# Designing a minibinder for an alginate lyase domain-containing protein

The target was an alginate lyase domain-containing protein from unclassified Ignavibacteria.

Target sequence: MFLDRSNEAKSYLESVSKKRIDLQIKEDGKQLEELKRTKAMSYTLFNLKAYFKLSVLADKVGLDLWNYNGKNGGSIRKALDYFLPFVQDSTKWEYQQIESFKNDDVYPLLVIAKKKYDEKTYGDWIRKIFPDNIKISIQNFL

Starting binder: DDDDDDDDDDDDEMFRRIERLARRLARVVANGGASEEEAIEAVKELAKMLEKHPNSMFLNFFLDRAEEAMRRRRQ

Here is the predicted structure of the unmutated complex.
């Protein structure tokens, strides 16, 4: 029966996804396994993208991973919030990053975070990291 | 498909399962791309793979393959 199968799929994904968040994201938002890598900034973004894609899929079966607070105090939101100041100013990055960090894929995460968490907070981050205001100001001058 | 090369082992099959699941998941996230039944089966298969591979490297690898599969569909 579809309803029973949907509930089983939801419970199964819920269990394994929450365990993964519990293990991988610390209370300060650090993803410690990614921080050990030689491209730690890039892998932090890559694993955060993975959690966003997982959470979008979980929405399809009524599972809210966006607002899950893990047993170790971590969450997907905390992982994003930990990372964003370093995206804004990579000179503050504390770990290895042996090649230039590309921030292109941060933009879609912020668009999603506006919808899932807080429109003002993540709208402000978009303006800080991707300053469309400079383009608008130039257009208004001309 | 018609090859009688019986190569190989769990790694090749796992890679094929990842690619199939990645394509299925791409349809699930697309607007109107998958039925409810397809979404249920994809979610169950994803949960099974996440359970079998609890480390962060597997999820990263899986989603990298999924992203590449989606890029190839756009080309």
């Amino acid at each position: 029966m579809f309803l029973d199968r949907s509930n089983e799929a939801k419970s199964y994904l819920e269990s394994v996804s929450k365990k993964r968040i519990d293990l991988q994201i610390k209370e300060d938002g650090k993803q410690l396994e990614e921080l050990k890598r030689t491209k730690a900034m890039s892998y932090t973004l890559f694993n955060l993208k993975a959690y966003f894609k997982l959470s979008v899929l979980a929405d399809k079966v009524g599972l809210d991973l966006w607002n899950y607070n893990g047993k170790n105090g971590g969450s997907i939101r905390k992982a994003l919030d930990y990372f964003l100041p370093f995206v804004q100013d990579s000179t503050k990055w504390e770990y290895q990053q042996i090649e230039s960090f590309k921030n292109d894929d941060v933009y879609p995460l912020l668009v999603i975070a506006k919808k899932k968490y807080d429109e003002k907070t993540y709208g402000d981050w978009i303006r800080k990291i991707f300053p469309d205001n400079i383009k608008i100001s130039i257009q208004n001058f001309l | 498909d018609d090859d009688d090369d019986d190569d190989d082992d769990d790694d090749d099959e796992m890679f094929r399962r990842i690619e199939r699941l990645a394509r299925r998941l791409a349809r699930v996230v697309a607007n109107g791309g998958a039925s409810e039944e397809e979404a249920i089966e994809a979610v169950k298969e994803l949960a099974k793979m996440l359970e079998k591979h609890p480390n962060s490297m597997f999820l990263n690898f899986f989603l990298d393959r999924a992203e590449e599969a989606m890029r190839r569909r756009r080309q």

All structures and outcomes here were computed, and none was confirmed by experiment.

## Binder helices 2 and 3

The first design was K52E+S56P+N60G. Binder Lys52 had no steady contact, while in helix 3 Ser56 hydrogen-bonded to target Glu34 and Asn60 lay against target Phe46 and Asn47. Predicted affinity increased, making this the working design. Glu52 stayed free, Pro56 rested on target Gln24, and Gly60 only grazed target Phe46 and Ala50. Proline suits a helix's first turn and glycine may have allowed a closer approach, but neither was tested alone.

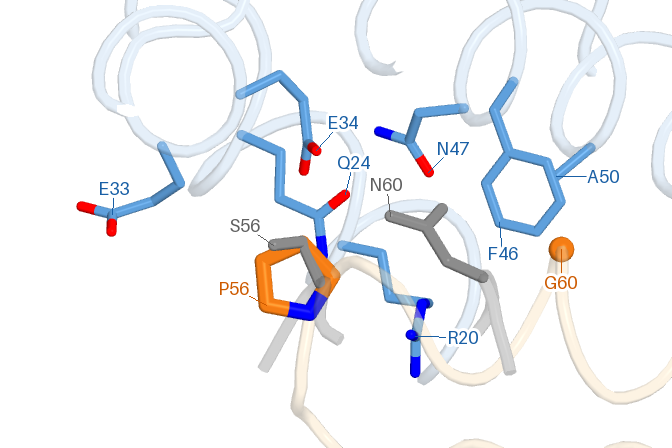
S56P and N60G near target Gln24, Glu34 and Phe46, with old side chains gray, new ones orange and target residues blue. Only one of the repeated predictions is pictured each time, with dashes for its possible hydrogen bonds; the text goes by what most predictions agree on, which may be fewer bonds.

I40V+E51K+L63K altered binder Ile40, which touched target Arg5 and Ser6; Glu51, which hydrogen-bonded to target Tyr12; and Leu63, which lay on target Ala50 and Lys53. The combination was predicted to be severely damaging. No reliable pose emerged, though a lysine beside target Lys53 was one plausible problem.

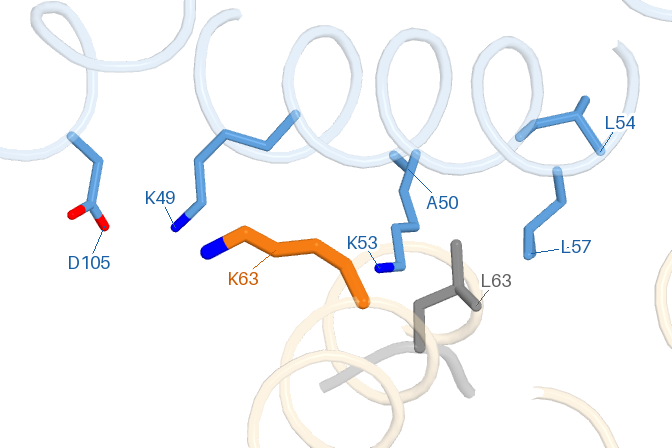
L63K near target Lys49, Ala50, Lys53 and Leu54.

In D1S+L50M, binder Asp1 had no steady partner, whereas Leu50 in helix 2 sat against target Val16 and Leu54 and made a backbone hydrogen bond to target Arg20. Predicted affinity rose, and both changes were carried forward. Met50 kept those contacts and also reached target Ser17. With Ser1 still free, methionine's longer, flexible side chain was the likelier contributor.

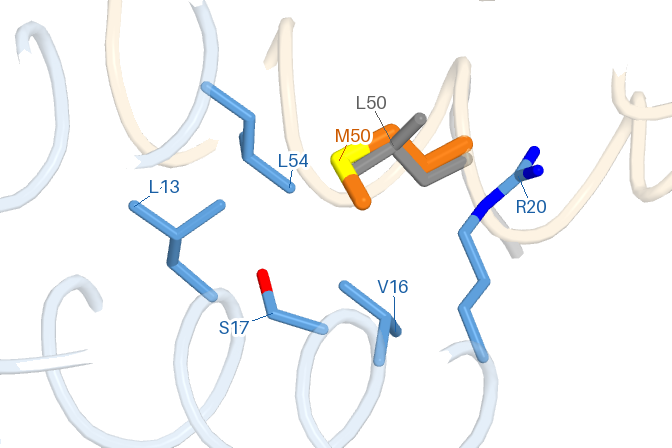
L50M among target Val16, Ser17, Arg20 and Leu54.

L63E put an acid in place of the binder leucine covering target Ala50, Lys53 and Leu54. This was predicted to be damaging. Glu63 formed a salt bridge with target Lys49 but left target Leu54, and binder Asp64 and Glu67 lost their bridges to target Lys53. The new ion pair apparently could not repay those losses and the cost of partly burying a charge.

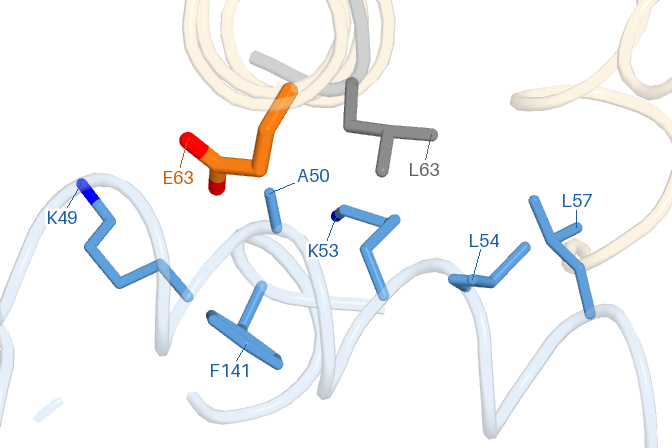
L63E with target Lys49, Ala50, Lys53 and Leu54.

## The front of helix 2 and the interface edges

Next came D2P+I40L+L46E. Binder Asp2 had no lasting contact, Ile40 met target Phe2, Arg5 and Ser6, and Leu46 leaned on target Leu13. Predicted affinity decreased sharply. The complex could not be modelled with confidence; a charge facing the nonpolar target Leu13 was a reasonable suspect, although it was not isolated.

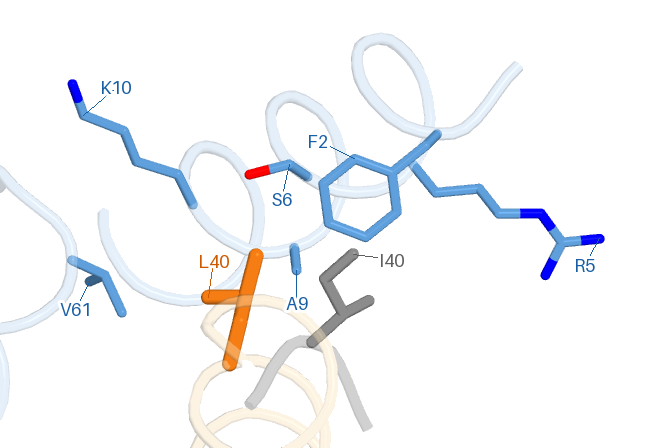
I40L, laid onto the earlier design's pose, near target Phe2, Arg5, Ser6 and Ala9.

E37A+N55H changed binder Glu37, which rested on target Phe2, and loop residue Asn55, which brushed target Arg20 and Arg37. The pair was predicted to be tolerated, without a gain, and was not kept. Ala37 had no steady contact and His55 only skimmed target Arg20, suggesting that neither position carried much load.

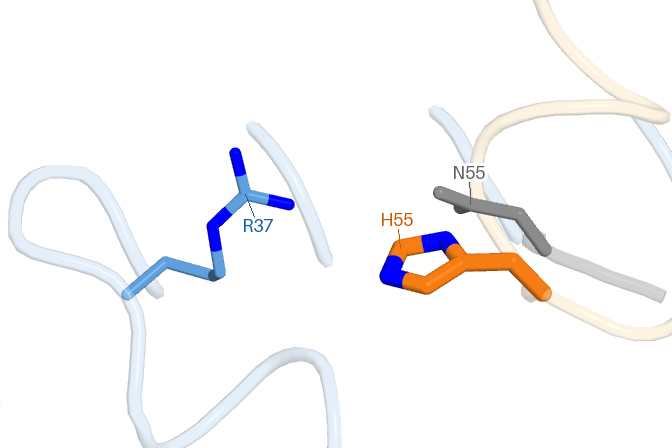
N55H beside target Arg37.

I40V+P56S+G60N shortened binder Ile40, still against target Phe2, Arg5 and Ser6, and reverted Pro56, on target Gln24, and Gly60, just touching target Phe46 and Ala50. Predicted affinity fell. Val40 lost target Phe2, Ser56 left target Gln24, and Asn60 pressed on target Phe46 and Ala50. This fitted a benefit from the proline and glycine, but the valine could also have been responsible.

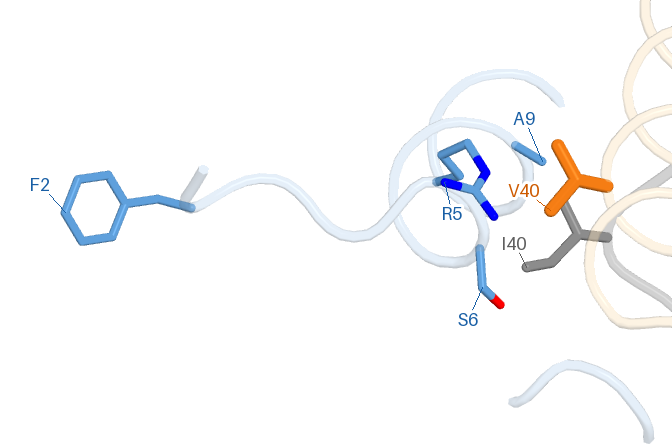
I40V near target Phe2, Arg5, Ser6 and Ala9.

D2Y replaced an aspartate in the binder's acidic tail that had no steady contact. Predicted affinity was essentially unchanged, and the working design stayed as it was. Tyr2 found no partner either, presumably being too far from the target.

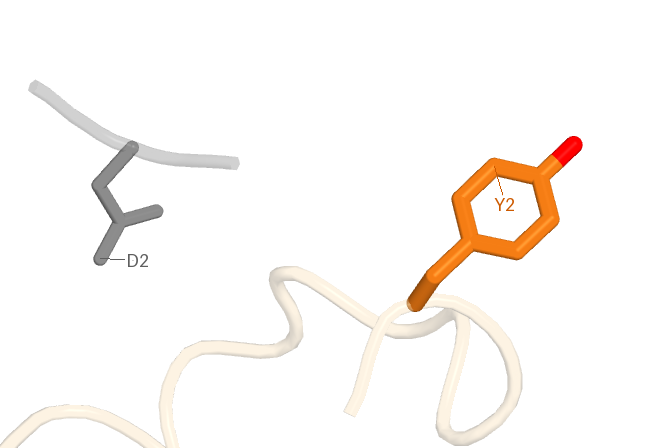
D2Y, with the old binder laid onto the new pose and no target residue close enough to draw.

E37Y+K48Y put aromatic rings at binder Glu37, on target Phe2, and Lys48, on target Tyr12. The changes were predicted to be damaging. Each tyrosine made only glancing contact with its aromatic neighbor, while binder Val29 lost target Lys60 and binder Phe61 lost target Phe46. The rings may have lacked the geometry to stack.

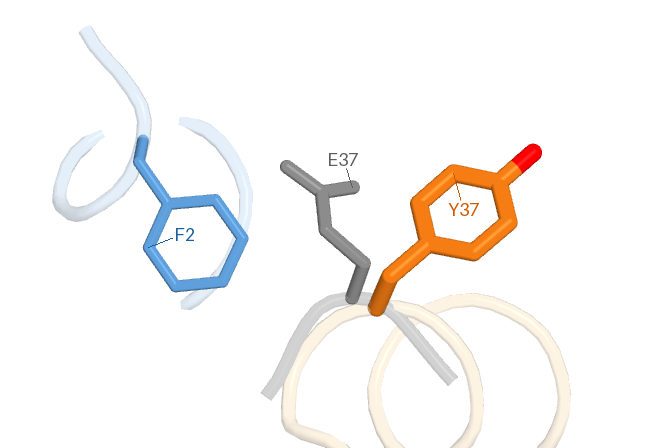
E37Y next to target Phe2.

I40L was then tried alone, at the binder isoleucine touching target Phe2, Arg5 and Ser6. It was predicted to be advantageous and entered the working design. Leu40 lay on target Ser6 and Ala9, farther along the same helix. Branching one carbon farther from the backbone probably fitted these small residues better. The result also pointed away from I40L as the problem in D2P+I40L+L46E.

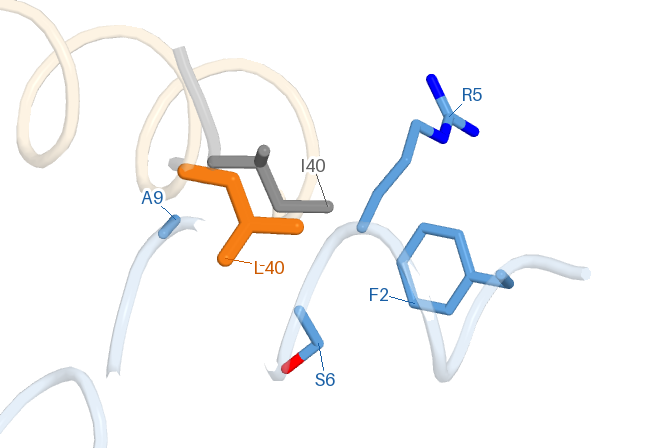
I40L with target Phe2, Arg5, Ser6 and Ala9.

E37L+L40M+E67M involved binder Glu37, which grazed target Arg5; Leu40, on target Ser6 and Ala9; and Glu67, which formed a salt bridge with target Lys53 and touched target Phe141. A large decrease in predicted affinity followed. Leu37 had no steady partner, Met40 added target Val61, and Met67 lay against target Lys53 without a charge to pair with it. Losing that bridge was a plausible cause, though the changes were not separated.

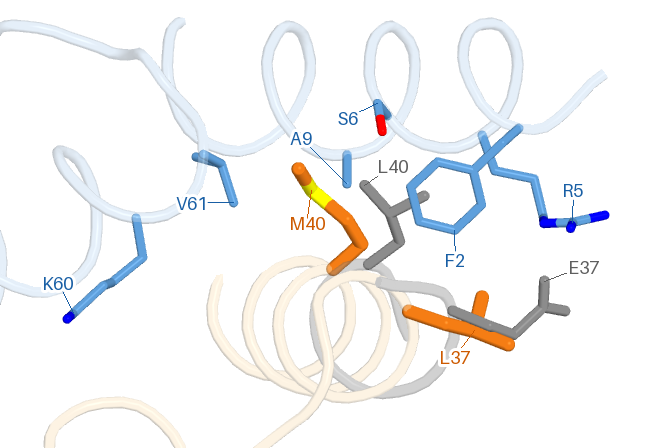
L40M and E37L near target Phe2, Arg5, Ser6, Ala9 and Val61.

## Helix 3 and the loop leading into it

A66L enlarged a binder alanine in helix 3 that had no steady target contact. Predicted affinity decreased. Leu66 reached target Leu142, while at the helix's other end binder Pro56 moved from target Gln24 to Glu34. The extra bulk may have tilted the helix, outweighing the new hydrophobic contact.

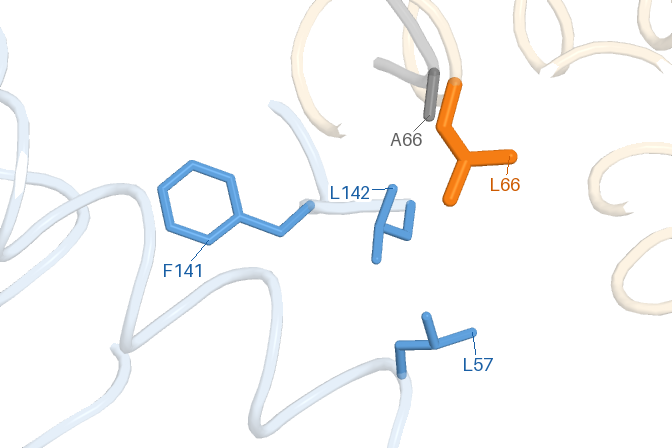
A66L near target Leu57, Phe141 and Leu142.

N55D gave a negative charge to the binder loop residue that brushed target Arg20 and Arg37. It was predicted to be tolerated but no better, and was set aside. Asp55 remained at the fringe of both arginines without forming a salt bridge, so the opposite charges seemed too loosely placed to matter.

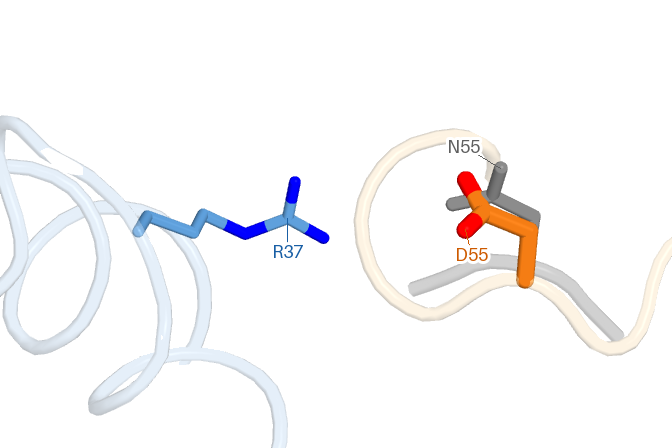
N55D beside target Arg37.

In the same loop, H53Y replaced binder His53, whose backbone hydrogen-bonded to target Arg20. Predicted affinity increased, and this became the working design. Tyr53 had no steady target contact, although binder Val28 gained one with target Leu57. The contacts did not really explain the improvement, which may have been indirect.

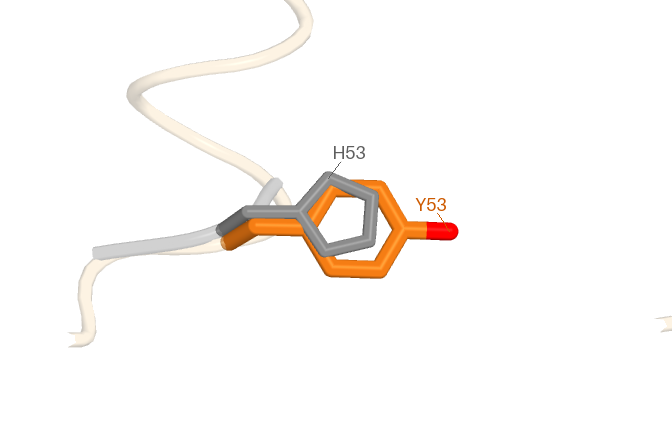
H53Y, with no target residue close enough to draw.

L63I swapped the binder leucine on target Ala50, Lys53 and Leu54 for its isomer. The swap was predicted to be strongly damaging. Ile63 held only target Lys53, and binder Asp64 lost its salt bridge to that lysine. Together with L63E, this suggested that the site needed leucine's shape as well as its nonpolar character.

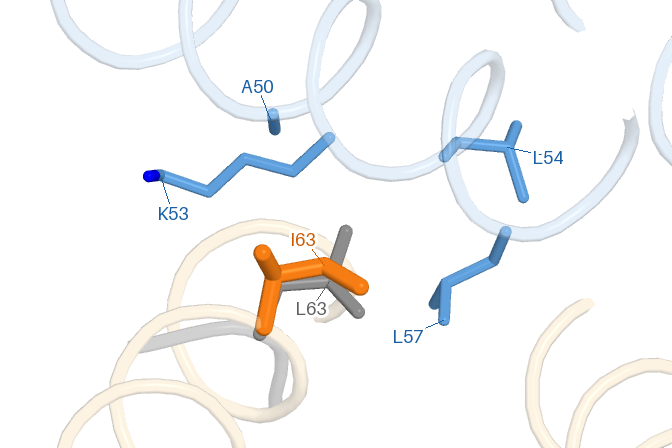
L63I among target Ala50, Lys53, Leu54 and Leu57.

## The patch around target Val16, Arg20 and Leu54

M50A+M57E removed binder Met50, on target Val16, Arg20 and Leu54, and binder Met57, on target Arg37 and Tyr43. Predicted affinity dropped steeply. No dependable pose remained. Alanine would leave much of the first patch uncovered, and glutamate might suit the target tyrosine poorly despite the nearby arginine, so either could have contributed.

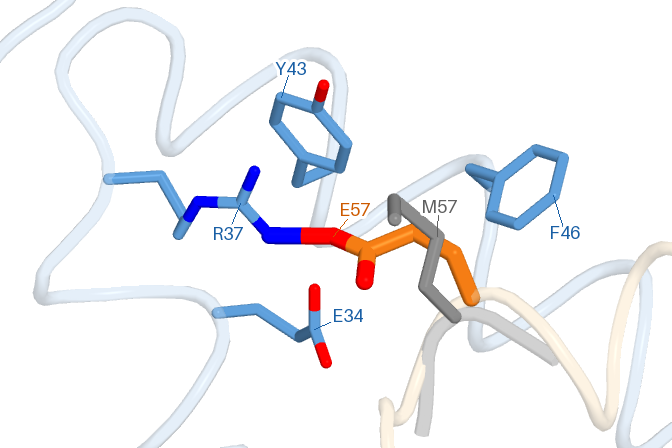
M57E near target Glu34, Arg37, Tyr43 and Phe46.

M50L restored the original leucine where binder Met50 met target Val16, Arg20 and Leu54. It was predicted to be highly damaging. Leu50 touched the same residues, but the pose shifted: binder Val28 and Val29 left target Leu57, and binder Leu40 left target Val61. Methionine's unbranched chain probably let the rest of the binder seat properly, supporting its role in D1S+L50M.

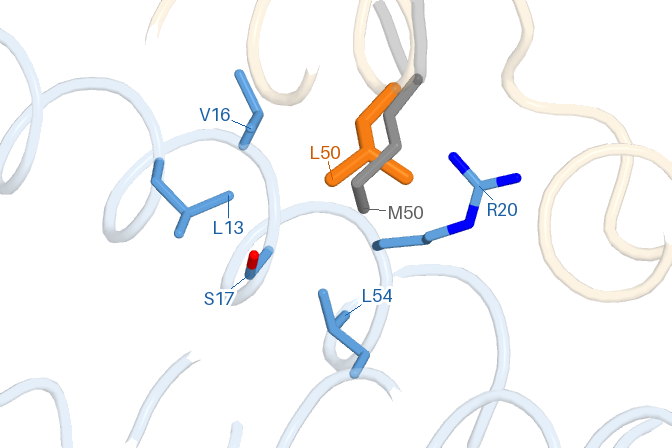
M50L with target Leu13, Val16, Arg20 and Leu54.

K44S+M50G took away binder Lys44, which formed a salt bridge with target Glu8, and the Met50 side chain on target Val16, Arg20 and Leu54. Predicted affinity decreased greatly. The model found no convincing pose. Glycine offers no side chain for packing and tends to weaken helices, though the lost bridge may have mattered too.

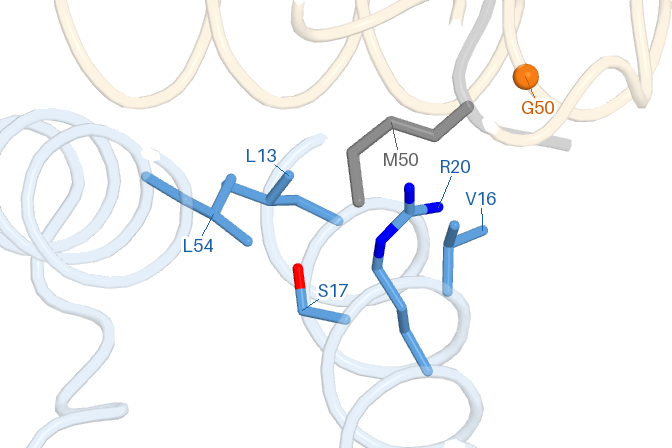
M50G, laid onto the earlier design's pose, near target Val16, Arg20 and Leu54.

## The whole interface

The best design carried D1S+I40L+L50M+K52E+H53Y+S56P+N60G. It had a confidently modelled interface and far higher predicted affinity than the starting binder.

Final binder: SDDDDDDDDDDDEMFRRIERLARRLARVVANGGASEEEALEAVKELAKMMEEYPNPMFLGFFLDRAEEAMRRRRQ

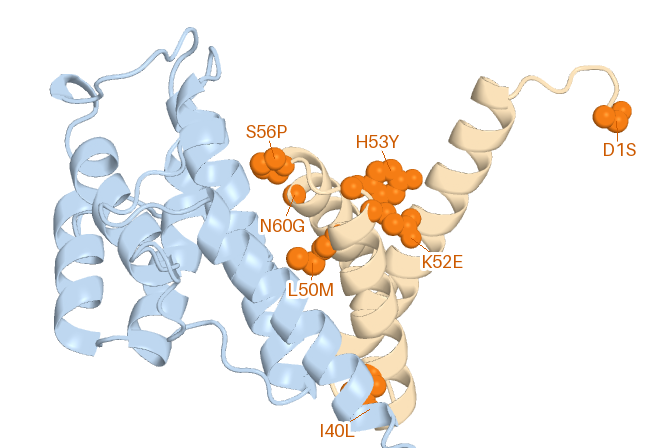
The final complex, with the target pale blue, the binder pale orange and side chains that differ from the start as orange spheres.

The predictions favored precisely shaped nonpolar side chains at three binder positions: methionine at 50 against target Val16, Arg20 and Leu54; leucine at 63 against target Ala50, Lys53 and Leu54; and leucine at 40 against target Ser6 and Ala9. Binder Leu25, Val28 and Val29 covered target Leu57, and binder Val43 and Ala47 covered target Leu13, though these were never varied.

Around that core, the best model paired binder Asp64 and Glu67 with target Lys53, binder Lys44 with target Glu8, and binder Glu51 with target Tyr12. Binder Tyr53 was favored for unclear reasons, and Pro56 and Gly60 only as part of a group. The changes tested alone at binder positions 2 and 55 made little difference.

The predictions argued against a charge or an isoleucine at binder position 63, leucine or smaller residues at 50, and extra bulk at 66. Designs with an acid at 46 or 57, or tyrosines at 37 and 48, also fared worse, although those changes were never isolated.